# A minibinder against Cys-tRNA(Pro)/Cys-tRNA(Cys) deacylase

The surface our binder covers on Cys-tRNA(Pro)/Cys-tRNA(Cys) deacylase takes in the target's N-terminus and first helix, another helix bearing several charges, and neighbouring loops. The binder, 82 residues long, meets it with two helices and a strand.

Target sequence: MTPAINLAKKHRLDYQLHEYTHDAQAASFGLEAAEKLGVDAAQVFKTLVVSSDAGALAVAILPVDKTLNFKKMAKALSATKALSCKKVQMADSKLVERTTGYVLGGVSPLGQKKRLPTMIDCSAQTQSTIYVSGGRRGLEIELPPEQLATTLTARFADIIDD

Starting binder: QTFEEALEETQDAFYSNEEIWDEAWDRAEEIAEEYGLTLHAKYFDEKDGKVYAVFELVDKDGNVVYAYARVDDNGELVIILD

The two are predicted to dock like this:
């Protein structure tokens, strides 16, 4: 049982669990999930943690086949007043694990140890459901993106590279 | 007490105490380094009627060593390898 699953149960989210055998040699955890579950990569979302120039952490949730745009992320955080920042970069790996309570490659946006400002790429709003990590490799949670956003107190924004 | 209630209690014991939280991670990483293992997952599970934070350590061949961590009634970190 991961914290993500426990939170989804506690909040009575409309979720489904999907498991697959994780290949330790996989080059991309998110693309492996999409392939092994037989789901469009545009519906599978990865969870990244960024650090501001002042050292504050924030979460970005975006399609596994897309790249996070750091300028768009910083702009979205500032414009929504979620975090005052001019620049962001990928957060330190060990800090991510300690702050979220998840091992890298299995970071769920749900049930993190510390609540962090969170942005979801606006492409999620075109999907009836999306897939996010269930809190370990080989485990995905499928749920409506609006329920995810409400639970996380997250906002939708354009945060991906073209 | 239900499994979900025991899980929340165990999770709260770690999440409310930054020092014990960091110690649990440090010890799991030390064990991984000493035995040439990789930290693959962290979750919560039952062992012998008690709920633990589980650090899943994996070798190159896919063999798994489990580090079961909990905070006891005295507020002290207990770790069991299996």

Every structure and binding effect here is a computational prediction, with no experiment behind it. Each variant is made from the best design so far and compared with it.

## W25E

Q: Trp25, in the binder's second helix, lies against target Glu97, Arg98 and Gly101. Would we regret ordering W25E?

A: Probably; predicted binding gets far worse, and the variant cannot be placed reliably on the target. Glutamate likely fails to replace the broad indole surface, and its charge may repel target Glu97. We keep Trp25.

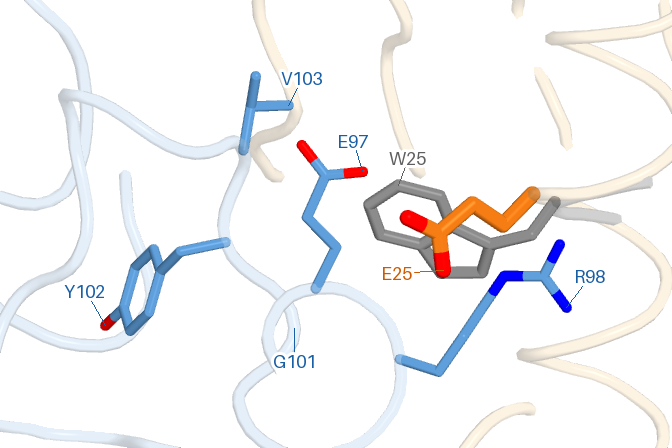
W25E laid onto the earlier design's pose, with the old side chain gray, the new one orange, and target Glu97, Arg98, Gly101, Tyr102 and Val103 blue. Here and below, any dashes link polar atoms that lie close in one sampled model; the text follows the consensus of the predictions, so the two can differ.

## L39G

Q: Leu39, on the binder's first strand, rests against target Val103. If we swap in L39G, does the binder hold on any differently?

A: Yes, it is predicted to lose much of its hold, and no trustworthy bound arrangement emerges. Glycine removes a hydrophobic contact and may also loosen the strand. Leu39 stays.

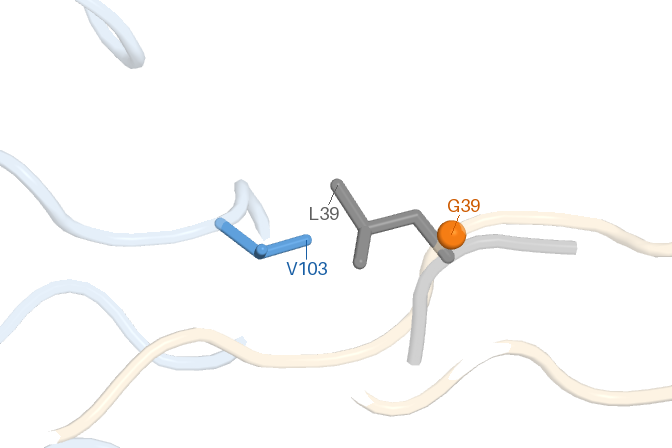
L39G beside target Val103.

## E4K

Q: Glu4, in the binder's first helix, forms a salt bridge with target Lys9. Does E4K retain, exceed or fall short of the binding of the best design so far?

A: It roughly retains the predicted binding. The new lysine only grazes target Asn6 and Lys10, while binder Tyr43 gains contact with target Thr2. The lost bridge seems to contribute little, as is common for charge pairs open to water. We stay with Glu4.

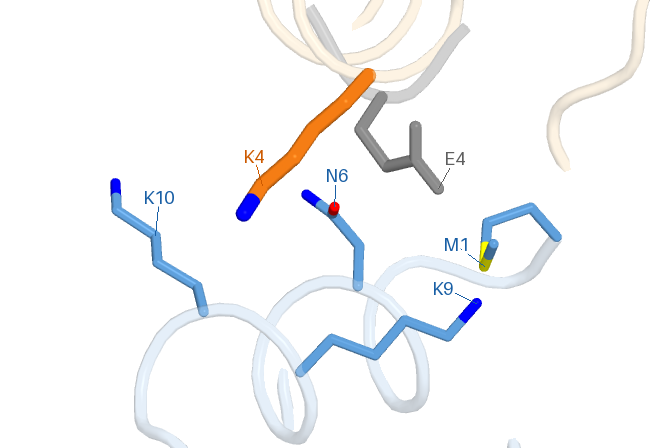
E4K with target Met1, Asn6, Lys9 and Lys10.

## L7F

Q: Leu7, a turn further along that binder helix, touches target Met1 and Asn6. In which direction does L7F shift affinity?

A: Upward; predicted affinity rises sharply. Phe7 keeps both contacts and adds target Thr2 and Pro3, and binder His40 gains a hydrogen bond to target His22. The larger, flat ring probably covers the target's N-terminus more fully. We carry L7F forward.

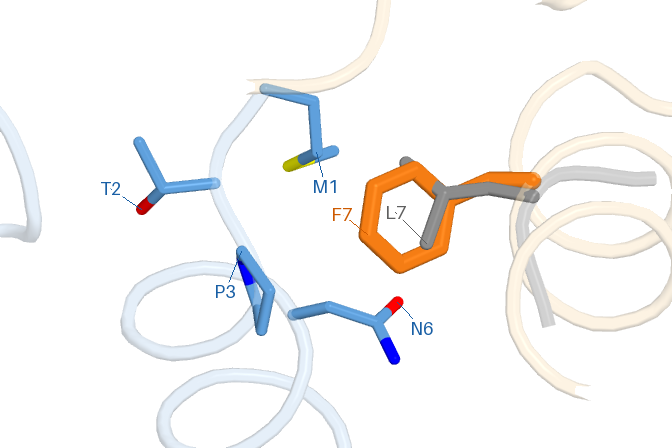
L7F with target Met1, Thr2, Pro3 and Asn6.

## F3V

Q: Phe3, near the start of the binder's first helix, leans on target Met1. Is F3V likely to harm binding?

A: Yes, the predicted harm is large. Val3 makes no consistent contact with the target. It is probably too short to reach the methionine, and its β-branched shape is less suited to a helix. Phe3 remains.

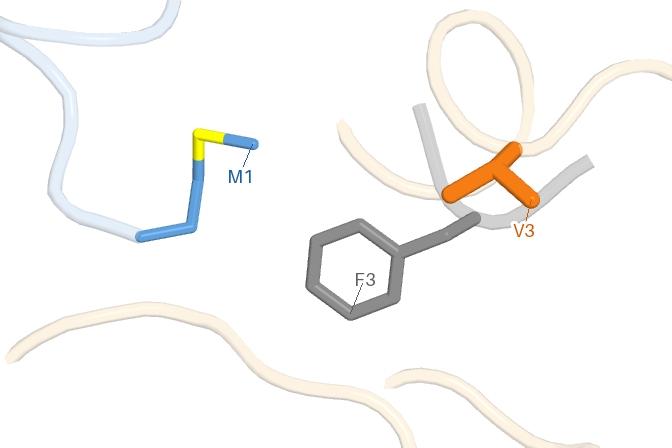
F3V beside target Met1.

## K42E

Q: Lys42, on the binder's first strand, only brushes target Gly101, Val103 and Gly135. Is K42E an order we would regret?

A: Probably; computed binding is far worse. Glu42 brushes the same residues, while binder Trp21 loses contact with target Gly101 and binder Tyr43 meets target Thr2. These small shifts hardly explain the drop, though a negative charge may be unwelcome beside these loops. We keep Lys42.

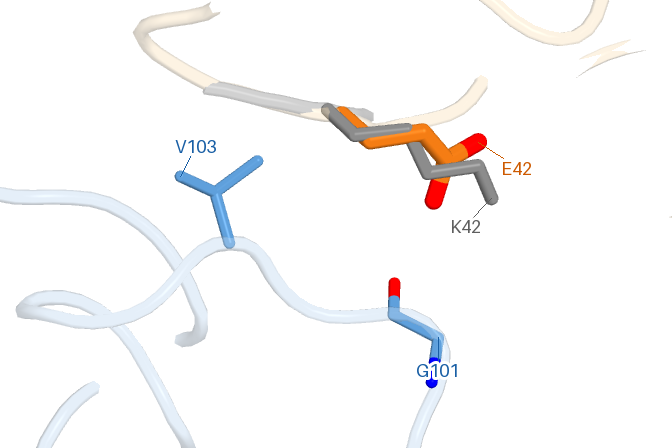
K42E with target Gly101 and Val103.

## A41L

Q: Ala41, on the same binder strand, makes faint contact with target Val103 and Arg136. Does swapping in A41L change the binder's grip?

A: Yes, the modelled grip is much weaker. Leu41 reaches target Gly101 and Tyr102 and makes a backbone hydrogen bond to target Glu97. The binder's first helix gains contacts too, but its Glu8 loses target Asn6 and Lys10, and binder Trp25 loses target Gly101. The extra bulk probably pushes the binder into a poorer fit, so new contacts alone are no sign of progress. Ala41 stays.

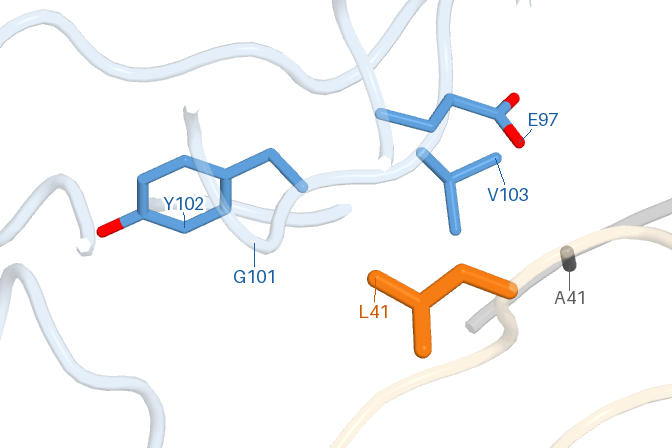
A41L, with the old binder laid onto the new pose, beside target Glu97, Gly101, Tyr102 and Val103.

## E29Y

Q: Glu29, in the binder's second helix, forms salt bridges with target Lys94 and Arg98 and sits near the like charge of target Glu97. Does E29Y match, exceed or fall short of the best design so far?

A: It exceeds it in predicted binding. Tyr29 gives up the bridges and hydrogen-bonds to target Glu97, and binder Tyr43 picks up target Thr2. Replacing a repulsion with a hydrogen bond plausibly outweighs the lost charge pairs. We carry E29Y forward alongside L7F.

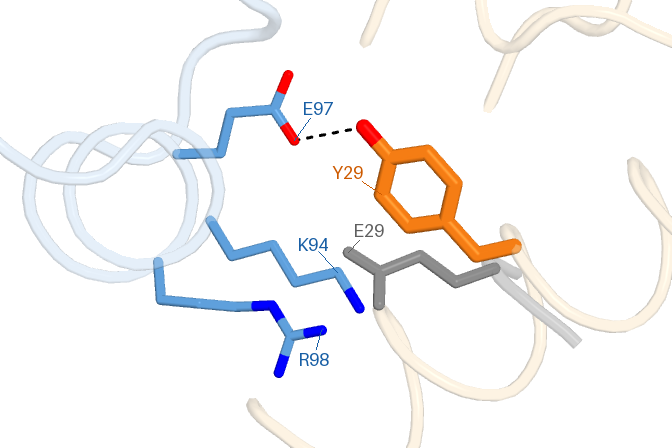
E29Y with target Lys94, Glu97 and Arg98.

## Y15Q

Q: Tyr15, in the binder's first helix, lies along target Lys113. Which way does Y15Q move affinity?

A: Neither way; predicted affinity is about the same. Gln15 still meets that lysine, suggesting that the ring is dispensable. Elsewhere, binder Gln11, Trp21 and Tyr29 gain contacts and Tyr43 loses its own. We keep Tyr15.

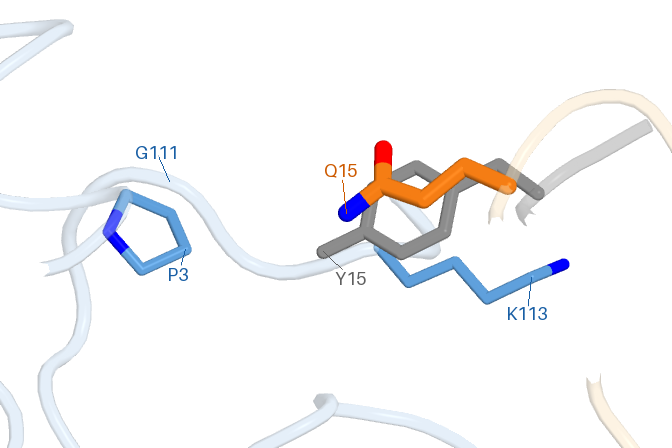
Y15Q with target Pro3, Gly111 and Lys113.

## Y15I

Q: Suppose binder Tyr15, against target Lys113, becomes a purely hydrophobic residue. Is Y15I likely to be harmful?

A: No, it is predicted to be neutral. Ile15 also touches the lysine, whose long, flexible side chain may accommodate quite different neighbours. The mutation is not carried forward.

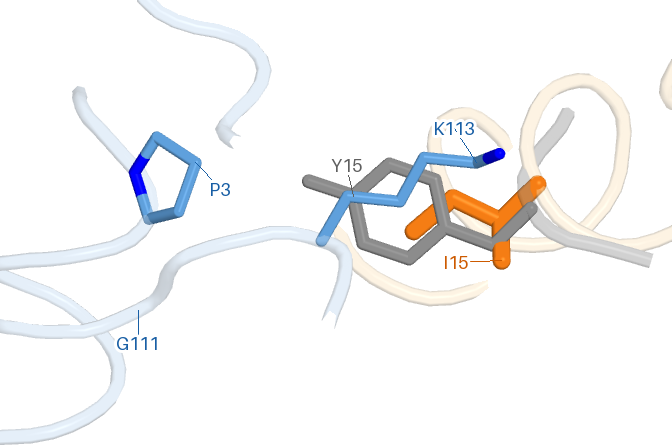
Y15I with target Pro3, Gly111 and Lys113.

## F7L

Q: Binder Phe7 spans target Met1, Thr2, Pro3 and Asn6. With E29Y now in place, would we regret ordering F7L?

A: Probably; predicted binding gets worse. Leu7 reaches only target Met1, and a new contact between binder His40 and target Arg137 does not appear to compensate. The reversal supports the idea that the ring's wider coverage matters. Phe7 stays.

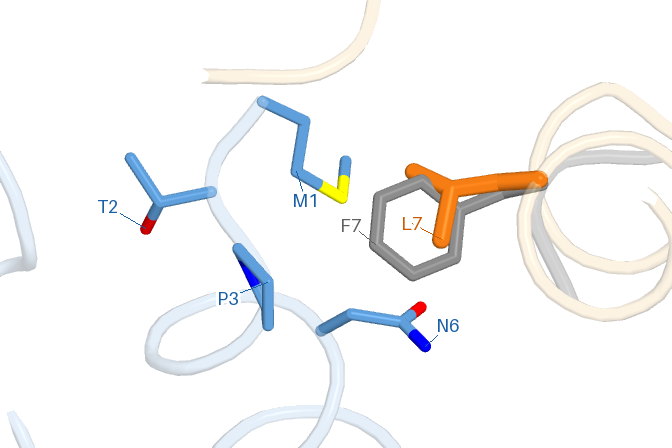
F7L with target Met1, Thr2, Pro3 and Asn6.

## D22E

Q: Asp22, in the binder's second helix, makes a salt bridge with target Arg98. With D22E swapped in, does the binder hold on differently?

A: Not really; the computed hold is much as before. Glu22 preserves the bridge and also rests against the arginine, while binder Tyr43 meets target Arg136. Either acid seems able to reach its partner. We keep Asp22.

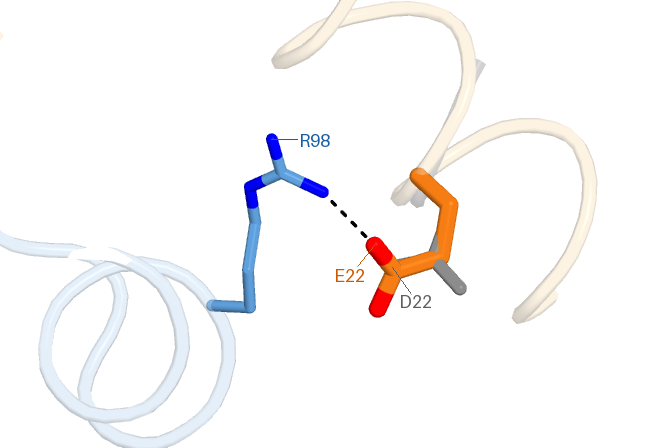
D22E beside target Arg98.

## F44Y

Q: Phe44, on the binder's first strand, shares a backbone-to-backbone hydrogen bond with target Met1 and sits against target Pro3. Does F44Y retain, exceed or fall short of the current binding?

A: It is predicted to exceed it. Tyr44 makes the same contacts, with no evident target partner for its hydroxyl. Elsewhere, binder Trp21 and Asp22 settle against target Arg98 and binder Tyr29 against target Lys94, while binder Tyr43 leaves target Thr2. The second helix may be seated better, but the local contacts do not explain the gain. F44Y joins L7F/E29Y.

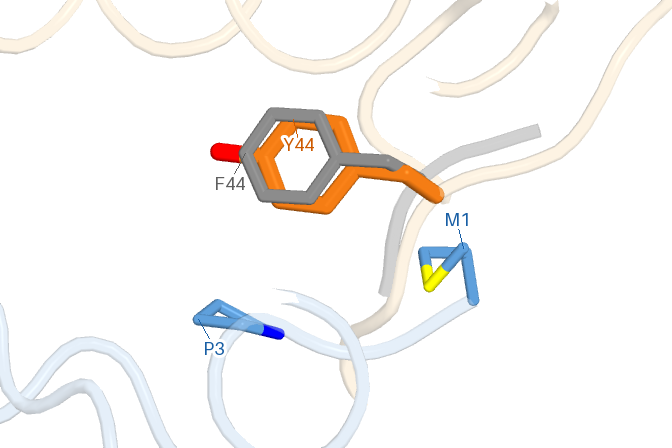
F44Y with target Met1 and Pro3.

## Y15E

Q: Back to binder Tyr15 and its neighbour, target Lys113. In which direction does Y15E shift affinity?

A: In neither; expected affinity is essentially unchanged. Glu15 touches the lysine without forming a salt bridge, and binder Glu18 loses its bridge to target Lys114. An opposite charge nearby apparently guarantees no benefit. Tyr15 remains.

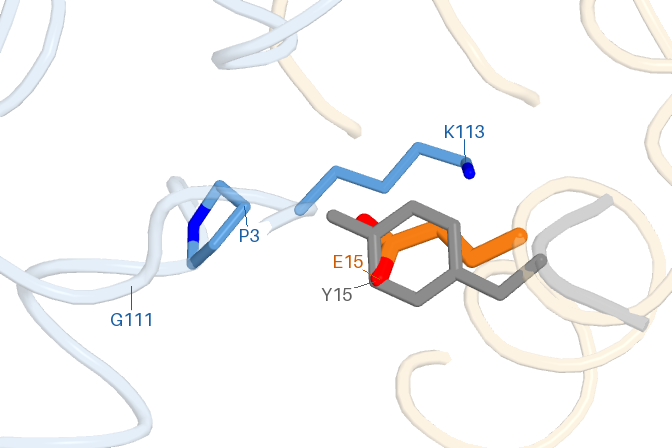
Y15E with target Pro3, Gly111 and Lys113.

## E8D

Q: Glu8, in the binder's first helix, hydrogen-bonds to target Asn6 and forms a salt bridge with target Lys10. Is E8D likely to hurt binding?

A: No, the prediction is neutral. Asp8 makes both interactions, so the shorter acid seems sufficient, although binder Glu18 again loses its bridge to target Lys114. We keep Glu8.

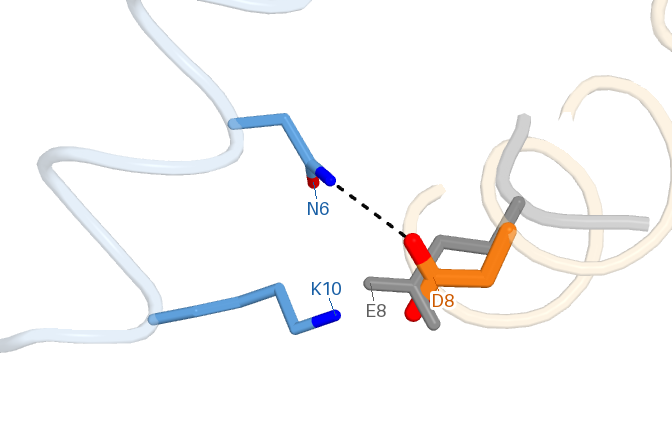
E8D with target Asn6 and Lys10.

## K42L

Q: Binder Lys42 still skims target Gly101, Val103 and Gly135. Would ordering K42L be cause for regret?

A: Not really; predicted binding is about the same. Leu42 has the same light contacts, though binder Trp21 and Asp22 lie less closely against target Arg98. The positive charge thus seems dispensable, which suggests that K42E suffers from adding an acid. Lys42 stays.

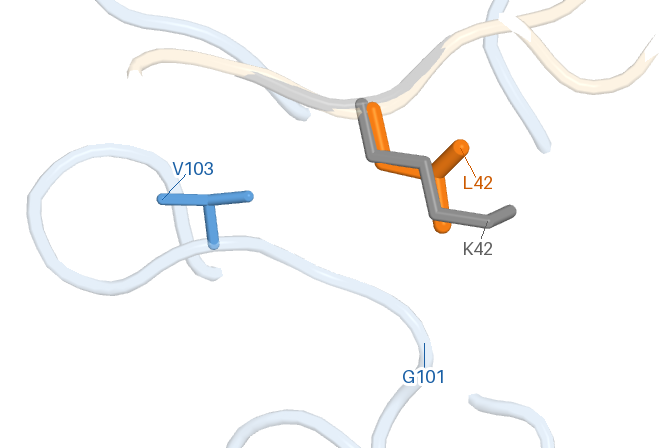
K42L with target Gly101 and Val103.

## E18D

Q: Glu18, in the binder's second helix, forms salt bridges with target Lys113 and Lys114. Does the E18D variant hold the target any differently?

A: Not appreciably, in the prediction. Asp18 bridges only to target Lys113, and binder Tyr15 gains a hydrogen bond to the backbone of target Gly111. The lost bridge is probably minor, or else offset. We keep Glu18.

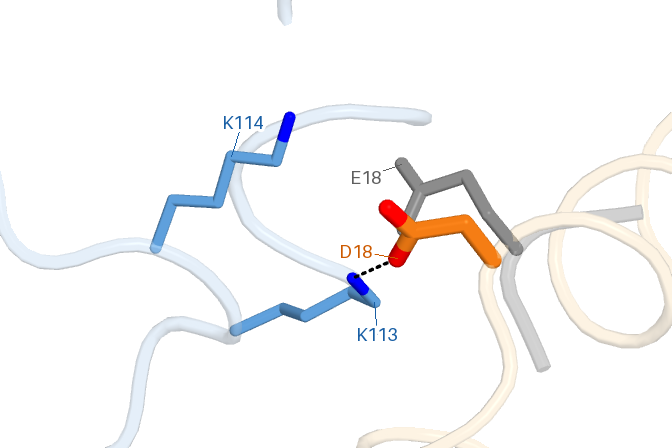
E18D with target Lys113 and Lys114.

## H40L

Q: His40, on the binder's first strand, touches target His22 and Arg137 and hydrogen-bonds to the former. Does H40L retain, exceed or fall short of the binding of the best design so far?

A: It retains about the same computed binding. Leu40 stays against target His22 but loses the hydrogen bond and the arginine contact, and the binder's second helix sheds some packing. The polar interaction appears to add little, perhaps because it competes with water. His40 stays.

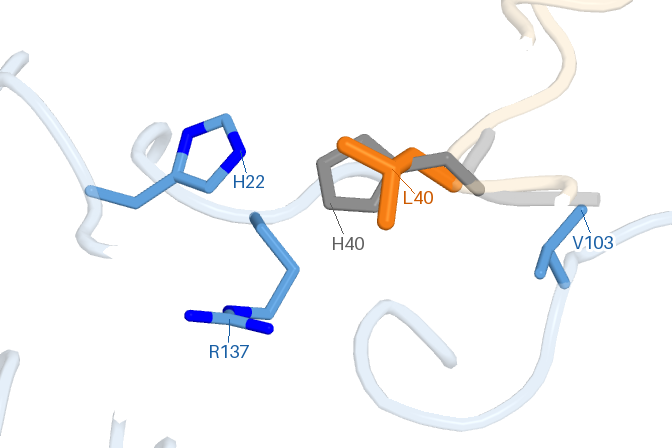
H40L with target His22, Val103 and Arg137.

## L7F/E29Y/F44Y

The best design overall carries L7F/E29Y/F44Y. It is predicted to bind far better than the start, and its interface is modelled with confidence.

Final binder: QTFEEAFEETQDAFYSNEEIWDEAWDRAYEIAEEYGLTLHAKYYDEKDGKVYAVFELVDKDGNVVYAYARVDDNGELVIILD

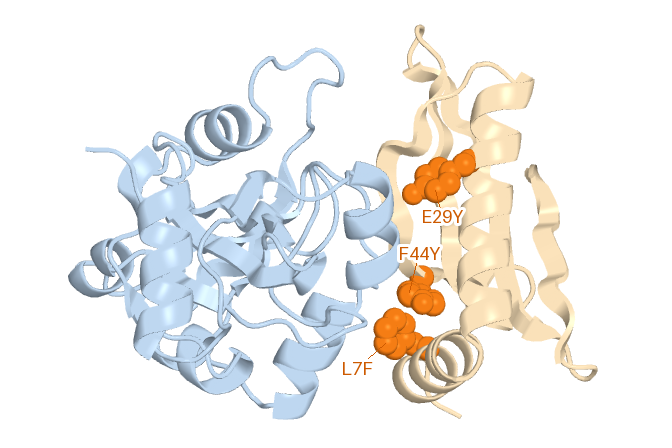
The whole final complex, with the target pale blue, the binder pale orange and the side chains of L7F/E29Y/F44Y as orange spheres.

## What this target wants from a binder

At the target's N-terminus, the predictions favor aromatic side chains: binder Phe3 against target Met1, binder Phe7 across the target's opening residues, and binder Tyr44 beside target Pro3, with its backbone bonded to target Met1. Around target Glu97, Arg98, Gly101 and Val103, they favor the binder's broad Trp25, hydrophobic Leu39 and uncharged, hydrogen-bonding Tyr29. Binder Trp21 and Asp26 also engage target Arg98, but no variant tests them.

The predictions allow more freedom elsewhere on the binder. Either acid serves at positions 8, 18 and 22, position 15 accepts varied chemistry, position 4 tolerates lysine, and positions 40 and 42 each tolerate leucine.

They argue against shrinking the binder's side chains at positions 3, 7 and 39, placing glutamate at 25, 29 or 42, and replacing the small Ala41 with something as bulky as leucine.